The target is a YCII-related domain-containing protein from Sordariomycetes.

Target sequence: MSLFRRLNPIATQFTSIPLPARTLLRPSIASSSAPRHPSFPGIISPIRTMATPAKKTEWLVVIPDKEGVHEKRLEVRPKHFEGIKPFEESGKFKMGGAVLNEVPKDGNPQNFSFYGSTIIVVADTKEEVLDIIKKDIYTENGVWDIEKVQIWPVLLAFRNP

Starting nanobody, numbered sequentially along its chain: QVQLVESGGGSVQAGGSLRLSCAASGSIENLYFMGWYRQAPGKQRELVAAIYGDGIIVYADFVKGRFTISRDNAKNTVYLQMNSLKPEDTAVYYCKASKPTGENETRLKSYWGQGTQVTVSS

Co-folded model of the target and the binder:
């Protein structure tokens, strides 16, 4: 009384030549370090066929403003801009600007709805980034809400003009 | 008023070292940062290094570990130790200080030294 006995000949459709995944020959990893060639710094390991640029870590920072600080932000904005100039000029800050809650109607900062700020910071550690942000003029003047700061390492693929 | 006096410039061979000093005087109790800038002939003035009142330091990318900025608070002096000097480092080096000013200190005013010449020969 088995009405659903079905012979399923499914084994006949494989026409590709399977490469055996049995490259069990384990390459013995020599523990010798890379050769030391002080005269030619361009020799790169063949593991990546292109040069991997030496990169410092870049950190995306998003810092909300505290509530009710719109006028304070604008009051101290000139001081903040002058204070961060060495960071900008050195390339320690790669990008920076205001984050807005909405697209502004005009170019007048008095009419902007500020959410906070964003910066891309070159630094070795997240702790270094946080130390810089904690000591910024906007933090010292009660503009930035550093307890809500968000910090991520990033790999920027491009930056168009 | 802030006055800045640079010293320590001169001529050296490539690979040599110089130490620049910038002595600050006047109303210097609340400087926000001090730094070194340089200007080669026909070029715009560019940052070399800066040190903030809280001890944070920044360097221009071209420094690549060759220069070190430091501060002696007892002498109100900022130093730039320049090692592994290259002919491309030839410039007038200026000290800058930035100080809170204006109503409620909402501005930073920049003060500059007279500059000191650094010449690096091949």
């Amino acid at each position: 009384m088995s009405l659903f006995r079905r012979l399923n000949p499914i084994a006949t459709q494989f026409t590709s030549i399977p490469l055996p995944a049995r490259t069990l020959l384990r390459p013995s990893i020599a523990s010798s370090s890379a050769p030391r060639h002080p005269s030619f710094p361009g020799i790169i390991s063949p593991i990546r066929t292109m040069a991997t640029p030496a990169k410092k870590t870049e950190w995306l920072v998003v810092i909300p403003d505290k509530e009710g600080v719109h006028e304070k932000r604008l009051e101290v904005r000139p001081k903040h801009f002058e204070g961060i100039k060495p960071f900008e000029e050195s390339g320690k800050f790669k990008m920076g600007g205001a984050v807005l809650n909405e697209v502004p109607k005009d170019g007048n900062p008095q009419n902007f709805s500020f959410y906070g700020s964003t910066i891309i910071v070159v630094a070795d550690t997240k702790e270094e980034v946080l130390d810089i942000i904690k000591k910024d003029i906007y933090t010292e003047n009660g503009v930035w809400d550093i307890e809500k700061v968000q910090i991520w390492p990033v790999l920027l693929a491009f930056r168009n003009p | 008023q802030v006055q800045l006096v640079e010293s320590g410039g001169g001529s050296v061979q490539a690979g040599g070292s110089l130490r620049l000093s910038c002595a600050a005087s006047g109303s210097i109790e609340n400087l926000y940062f001090m730094g070194w800038y340089r200007q080669a002939p026909g070029k715009q003035r560019e940052l070399v290094a800066a040190i903030y009142g809280d001890g944070i330091i920044v360097y221009a990318d071209f420094v690549k570990g060759r220069f070190t900025i430091s501060r002696d608070n007892a002498k109100n002096t900022v130093y730039l130790q320049m090692n592994s000097l290259k002919p491309e480092d030839t410039a007038v080096y200026y000290c800058k200080a930035s100080k809170p000013t204006g109503e409620n200190e909402t501005r930073l005013k920049s003060y500059w030294g007279q500059g000191t010449q650094v010449t690096v020969s091949s």

Every structure here is a model, and every statement about binding is a prediction drawn from the modeled interface, not a measurement.

## Mutant 1: I56Y

The starting nanobody is our first template, the design to beat. Its I56, in CDR2, rests against the target's F87, I132 and K135. Is the binder predicted to attach better after I56Y?

Result: No, about as before, so the template stays. Tyrosine keeps F87 and I132 and hydrogen-bonds to the target's K92 and E128. It leaves K135, which forms a salt bridge with binder D54. The gains may simply offset the cost of burying a larger, more polar group.

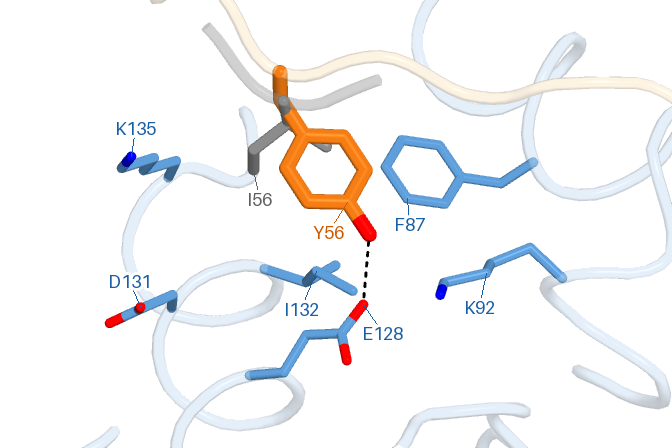
I56Y, with the old side chain gray, the new one orange, and target residues including F87, K92, E128 and I132 blue. These views use one predicted model apiece and draw its polar contacts as dashes; only those that persist from model to model count as bonds in the text.

## Mutant 2: Y32W and Y52W

Y32 in CDR1 touches the target's G83 and I137. Y52 in CDR2 hydrogen-bonds to the G83 backbone and lies against P86 and F87. Does Y32W with Y52W weaken or strengthen the predicted association?

Result: It weakens it greatly, leaving no reliable pose. Tryptophan is bulkier and lacks tyrosine's hydroxyl, so either edit could spoil a close fit.

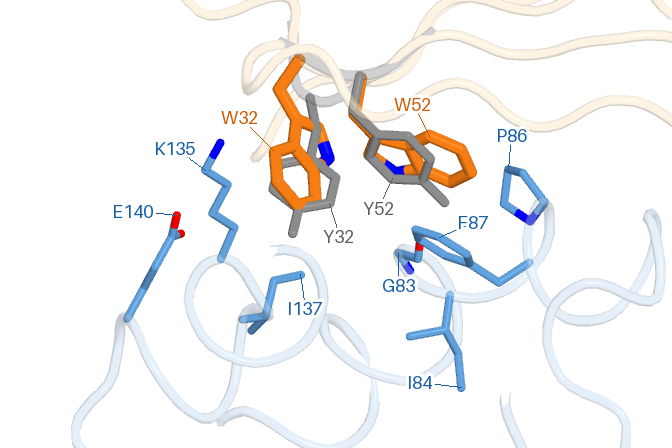
Y32W and Y52W overlaid on the template's pose, near target G83, P86, F87 and I137.

## Mutant 3: F33A and Y59F

F33 in CDR1 sits against the target's P86, while Y59 in CDR2 grazes S90. What is the predicted verdict on F33A with Y59F: tighter, looser or the same?

Result: Much looser, and the binder cannot be placed with confidence. Losing the ring that covers P86 seems the likelier cause, though the edits are not separated.

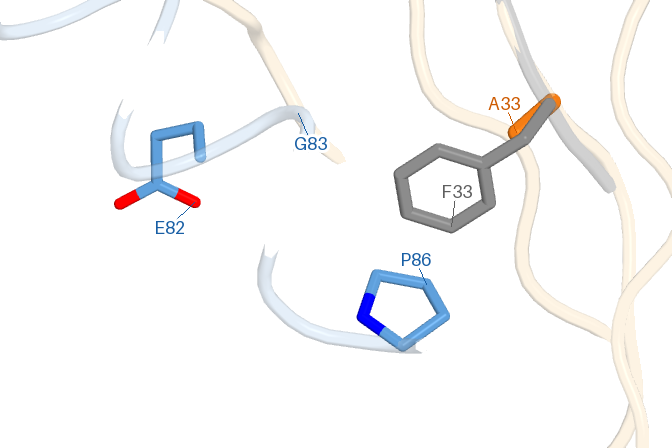
F33A overlaid on the template's pose, beside target E82, G83 and P86.

## Mutant 4: L108Y

L108 in CDR3 leans on the target's K79 and E82. Is L108Y expected to undermine what the template does well?

Result: No, it builds on it by a wide margin and becomes the template. Y108 touches the same residues, but the binder shifts. Its Y32 leaves I137, settles against K79 and E82, and hydrogen-bonds to the K79 backbone. Binder D54 slips off K135, and I56 off F87. A broad ring plausibly covers the carbon stems of lysine and glutamate better than leucine does, while tolerating their charged tips.

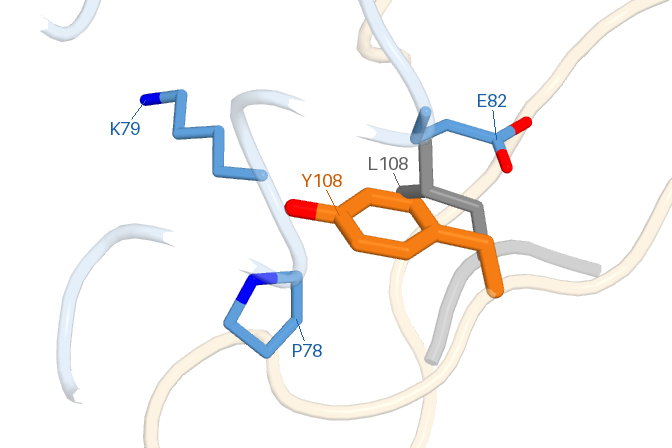
L108Y beside target P78, K79 and E82, with the old binder overlaid on the new pose.

## Mutant 5: K96R and S98T

In CDR3, K96 brushes the target's E89, and S98 nestles against E82 with a hydrogen bond. Should we expect better attachment after K96R and S98T?

Result: No, far poorer, with no dependable pose. Both edits preserve the chemistry but add bulk, which suggests little spare room at one or both sites.

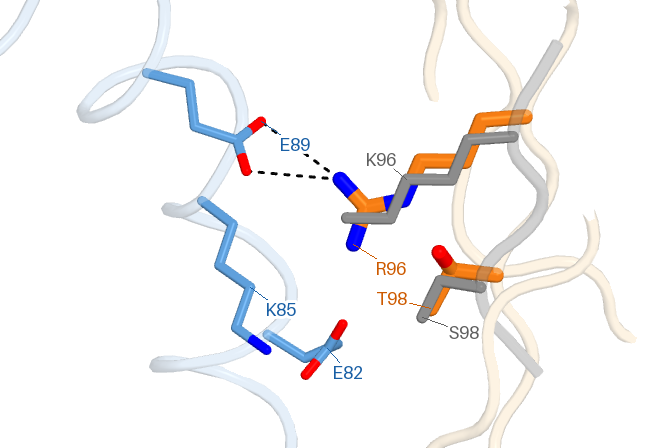
K96R and S98T near target E82, K85 and E89.

## Mutant 6: Y32D and Y52W

Binder Y32 now covers the target's K79, E82 and G83, with its bond to the K79 backbone. Y52 bonds to the G83 backbone and covers G83, P86 and F87. Do Y32D and Y52W strengthen or weaken the modeled association?

Result: They weaken it sharply, and no convincing pose emerges. Aspartate removes a ring and brings negative charge near E82, but Y52W could also be responsible.

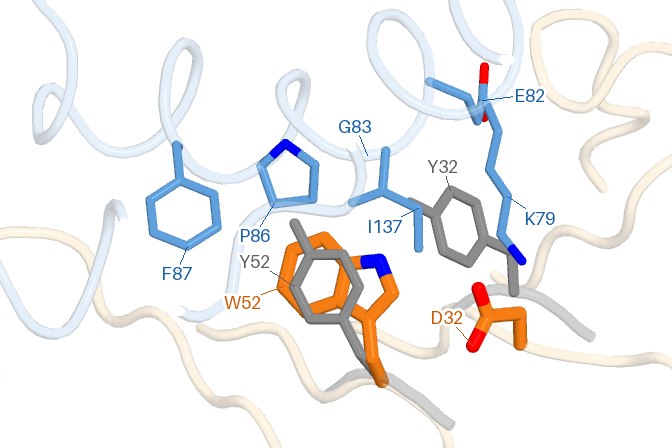
Y32D and Y52W overlaid on the template's pose, near target K79, E82, G83, P86 and F87.

## Mutant 7: F33D and T106I

Binder F33 contacts the target's E82 and P86, and T106 in CDR3 only skims P78. With F33D and T106I, is predicted binding tighter, looser or unchanged?

Result: Far looser, with the binder's position uncertain. Aspartate seems a poor partner for both a nonpolar proline and an acidic glutamate, although T106I may contribute.

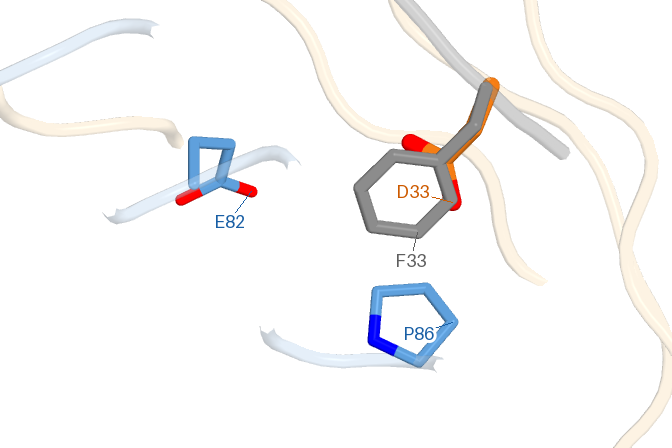
F33D overlaid on the template's pose, beside target E82 and P86.

## Mutant 8: F33S and S98I

Binder F33 and S98 both meet the target's E82, the serine through a hydrogen bond, and F33 also covers P86. Do F33S and S98I undercut the template's predicted binding?

Result: Yes, severely, and no trustworthy pose remains. Serine probably leaves a gap over P86, and isoleucine's side chain cannot hydrogen-bond to E82.

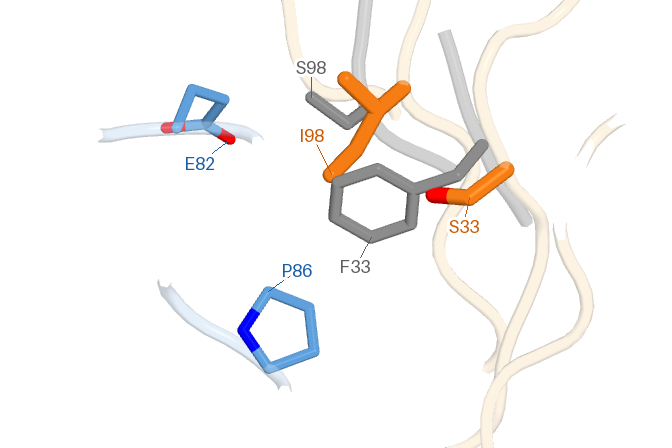
F33S and S98I beside target E82 and P86.

## Mutant 9: G53N and G102D

Neither G53 in CDR2 nor G102 in CDR3 makes steady contact with the target. Does the modeled binder attach better after G53N and G102D?

Result: Yes, it attaches better, and both edits join the template. Neither new residue makes steady contact either, so the contacts do not explain the gain. Replacing flexible glycines might steady the loops.

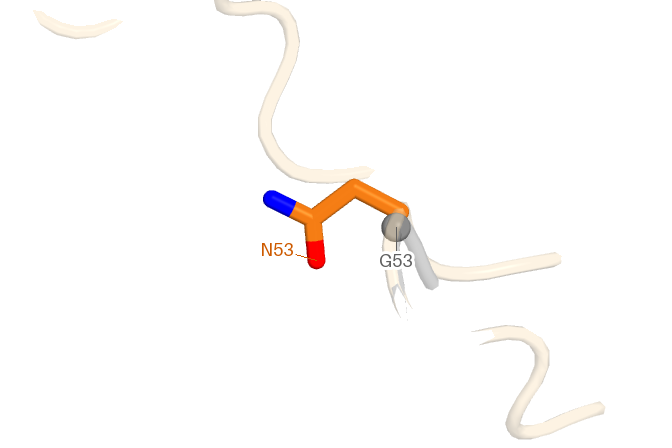
G53N, with no target residue close enough to be drawn.

## Mutant 10: Y32Q and Y52R

Binder Y32 lies over the target's K79, E82 and G83, while Y52 covers G83, P86 and F87 and bonds to the G83 backbone. Is the association predicted to weaken or strengthen with Y32Q and Y52R?

Result: It weakens greatly. Q32 only brushes the target, and binder F33 trades E82 for G83. R52 turns away to hydrogen-bond with the K135 backbone and form a salt bridge with E140. These polar links apparently cannot replace the close packing of the rings.

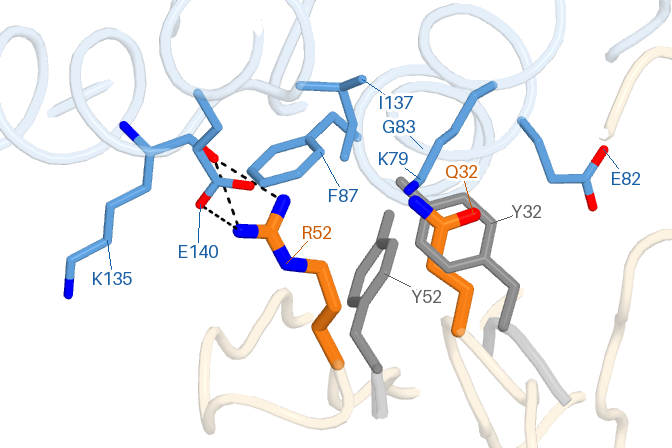
Y32Q and Y52R among target K79, E82, G83, K135 and E140.

## Mutant 11: Y32K and A50I

Binder Y32 spans the target's K79, E82 and G83, and A50 in CDR2 tucks against P86. Do Y32K and A50I give tighter, looser or similar predicted binding?

Result: Much looser, without a credible pose. Lysine could pair with E82, but it lacks a flat face and approaches the positive K79. Isoleucine may also crowd P86.

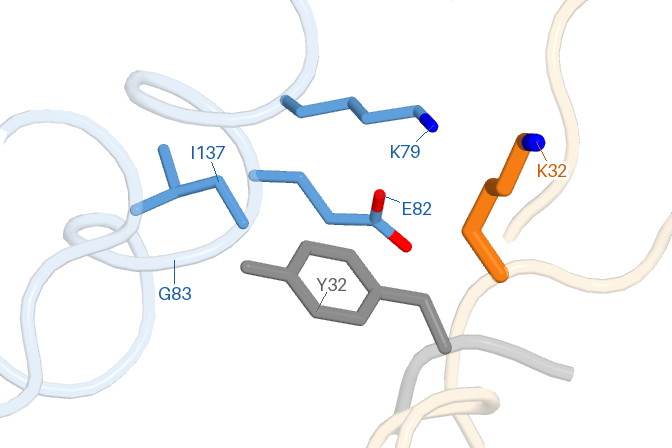
Y32K near target K79, E82, G83 and I137.

## Mutant 12: Y108V

Binder Y108 rests on the target's K79 and E82. Is Y108V predicted to undermine the template?

Result: Yes, heavily. Valine still touches both residues, but binder E105 loses its salt bridge to K79. Together with the leucine comparison, this suggests that a broad side chain here supports the surrounding contacts in a way smaller aliphatic ones cannot.

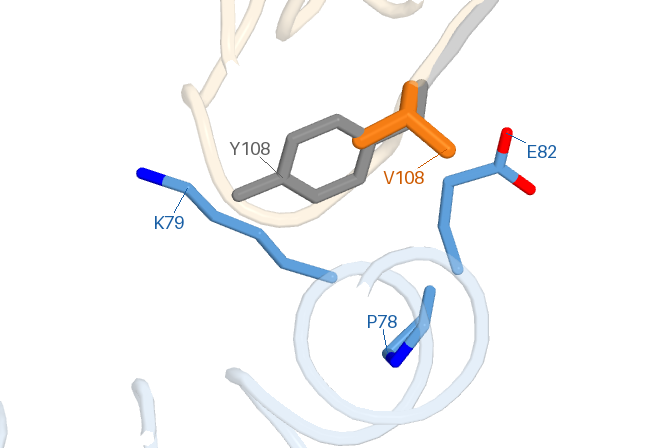
Y108V beside target P78, K79 and E82, with the old binder overlaid on the new pose.

## Mutant 13: D54R and Y108R

D54 in CDR2 sits near the target's E140, which is also negative, and binder Y108 covers K79 and E82. Is attachment expected to improve after D54R and Y108R?

Result: No, it is far worse, and the pose is unresolved. R54 could in principle attract E140, but R108 gives up the ring and puts positive charge near K79. Either arginine may be at fault.

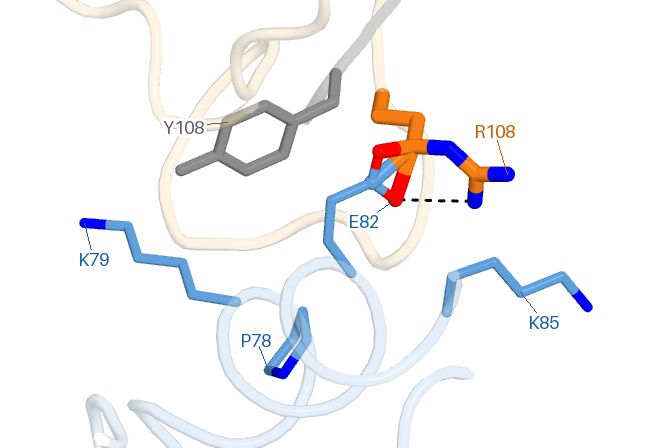
Y108R near target P78, K79, E82 and K85.

## Mutant 14: Y52K and Y108F

Binder Y52 bonds to the target's G83 backbone and covers G83, P86 and F87, while Y108 lies on K79 and E82. Do Y52K and Y108F weaken or strengthen the computed association?

Result: They weaken it. F108 keeps its contacts, whereas K52 merely grazes G83. That points toward position 52, though a role for the Y108 hydroxyl cannot be excluded.

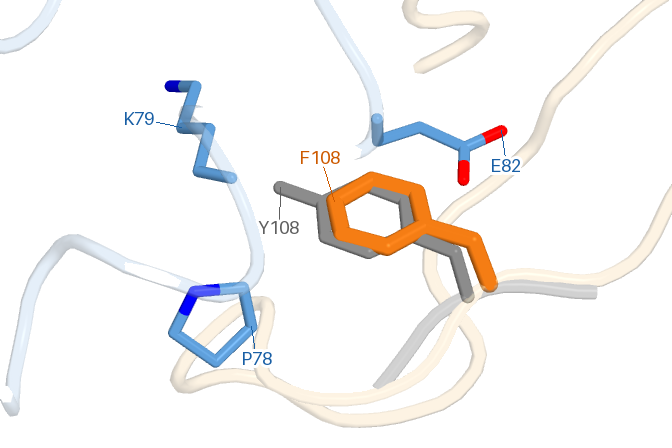
Y108F beside target P78, K79 and E82.

## Mutant 15: Y32N and Y59V

Binder Y32 presses on the target's K79, E82 and G83, and Y59 lightly touches S90. What is the prediction for Y32N with Y59V: tighter, looser or the same?

Result: Far looser. N32 hardly reaches E82 and G83, and V59 makes no steady contact. The binder shifts, bringing its K64 into a salt bridge with the target's D124 but also near the like-charged K92. Losing the ring at 32 plausibly unseats it, though Y59V may share the blame.

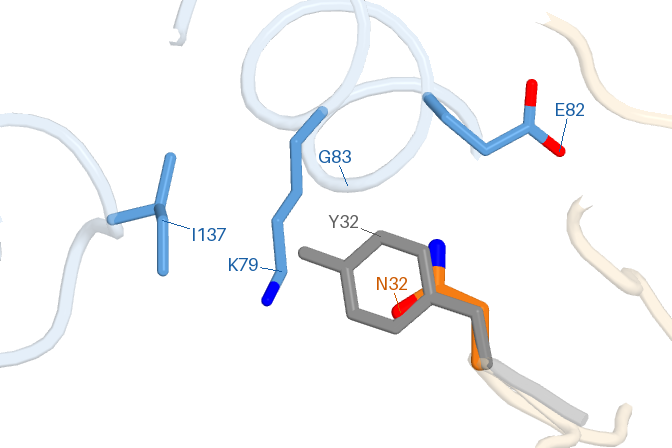
Y32N near target K79, E82, G83 and I137.

## Mutant 16: Y32V and S98L

Binder Y32 covers the target's K79, E82 and G83, and S98 hydrogen-bonds to E82. Are Y32V and S98L expected to erode what the template does well?

Result: Yes, badly, with no clear pose left. Valine offers less surface than tyrosine, and leucine puts nonpolar bulk where a hydroxyl met an acid. Either could explain the loss.

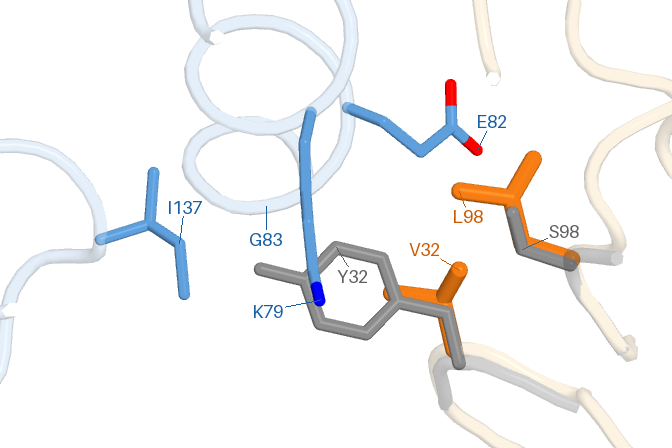
Y32V and S98L overlaid on the template's pose, near target K79, E82 and G83.

## Mutant 17: Y52Q and S98R

Binder Y52 lies across the target's G83, P86 and F87, bonding to the G83 backbone, and S98 bonds to E82. Is the binder predicted to hold on better after Y52Q and S98R?

Result: No, much less well. Q52 keeps the backbone bond but loses the packing. R98 forms a salt bridge with E82, close to the target's positive K85. As the pose shifts, binder Y32 bonds to the G83 backbone and I56 regains F87, but F33 loses E82 and Y108 loses K79. Polar links again seem insufficient when ring contacts are lost.

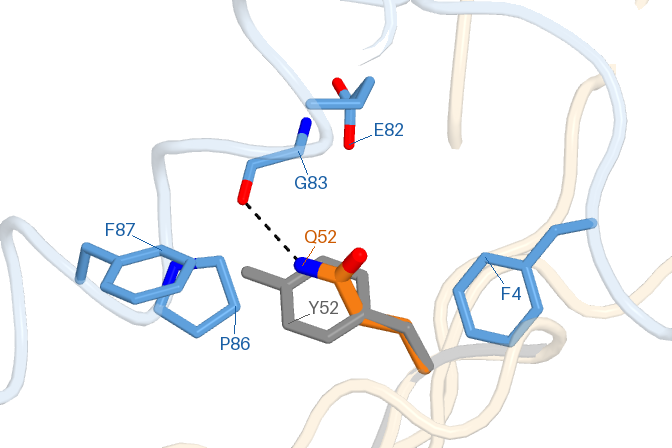
Y52Q near target G83, P86 and F87, with the old binder overlaid on the new pose.

## Mutant 18: D54N and I56L

Binder D54 lies near the target's like-charged E140, and I56 touches K135. Do D54N and I56L weaken or strengthen the predicted association?

Result: They strengthen it, and both enter the template. N54 settles against E140 and hydrogen-bonds to it and to the K135 backbone. L56 reaches F87 and I132 as well as K135, and binder T106 closes onto P78. Relieved repulsion and fuller nonpolar packing probably both help, though neither edit is tested alone.

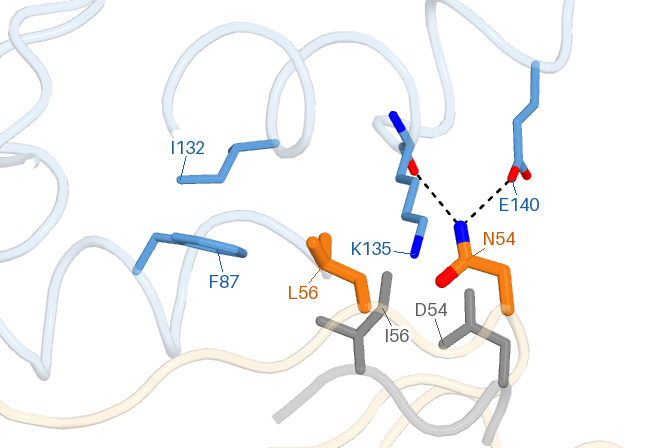
D54N and I56L among target F87, I132, K135 and E140.

## What this target wants

The best design carries G53N, D54N, I56L, G102D and L108Y. It is predicted to bind far better than the start, with a confidently modeled interface.

Final sequence: QVQLVESGGGSVQAGGSLRLSCAASGSIENLYFMGWYRQAPGKQRELVAAIYNNGLIVYADFVKGRFTISRDNAKNTVYLQMNSLKPEDTAVYYCKASKPTDENETRYKSYWGQGTQVTVSS

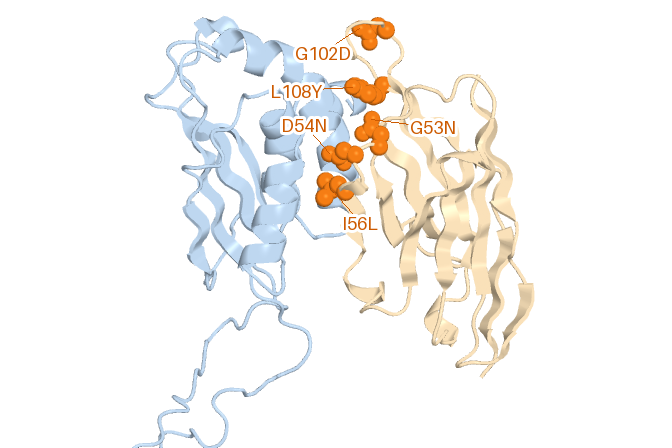
The whole final complex, with the target pale blue, the binder pale orange and side chains that differ from the start as orange spheres.

The predictions favor aromatic rings along the target's helical surface around K79 to F87. Binder Y108 and Y32 cover K79 and E82, F33 covers E82 and P86, and Y52 covers G83, P86 and F87 while bonding to the backbone. The evidence is cleanest at 108, where tyrosine beats leucine and valine in single edits. Every mutant altering 32, 33 or 52 fares worse, but each carries a second edit.

Around the rings, the models favor small residues at binder positions 50 and 98, with serine's hydroxyl facing the target's E82. They also favor a neutral amide at 54 beside E140, paired with leucine at 56 against F87 and I132. Binder Y37 bonds to E89, E105 pairs with K79, and L47 and V58 add packing around P86, though none of these is varied. N53 and D102 help as a pair for reasons the contacts leave unclear.

The predictions argue against shrinking the rings, adding bulk at snug sites, or trading close packing for a new salt bridge.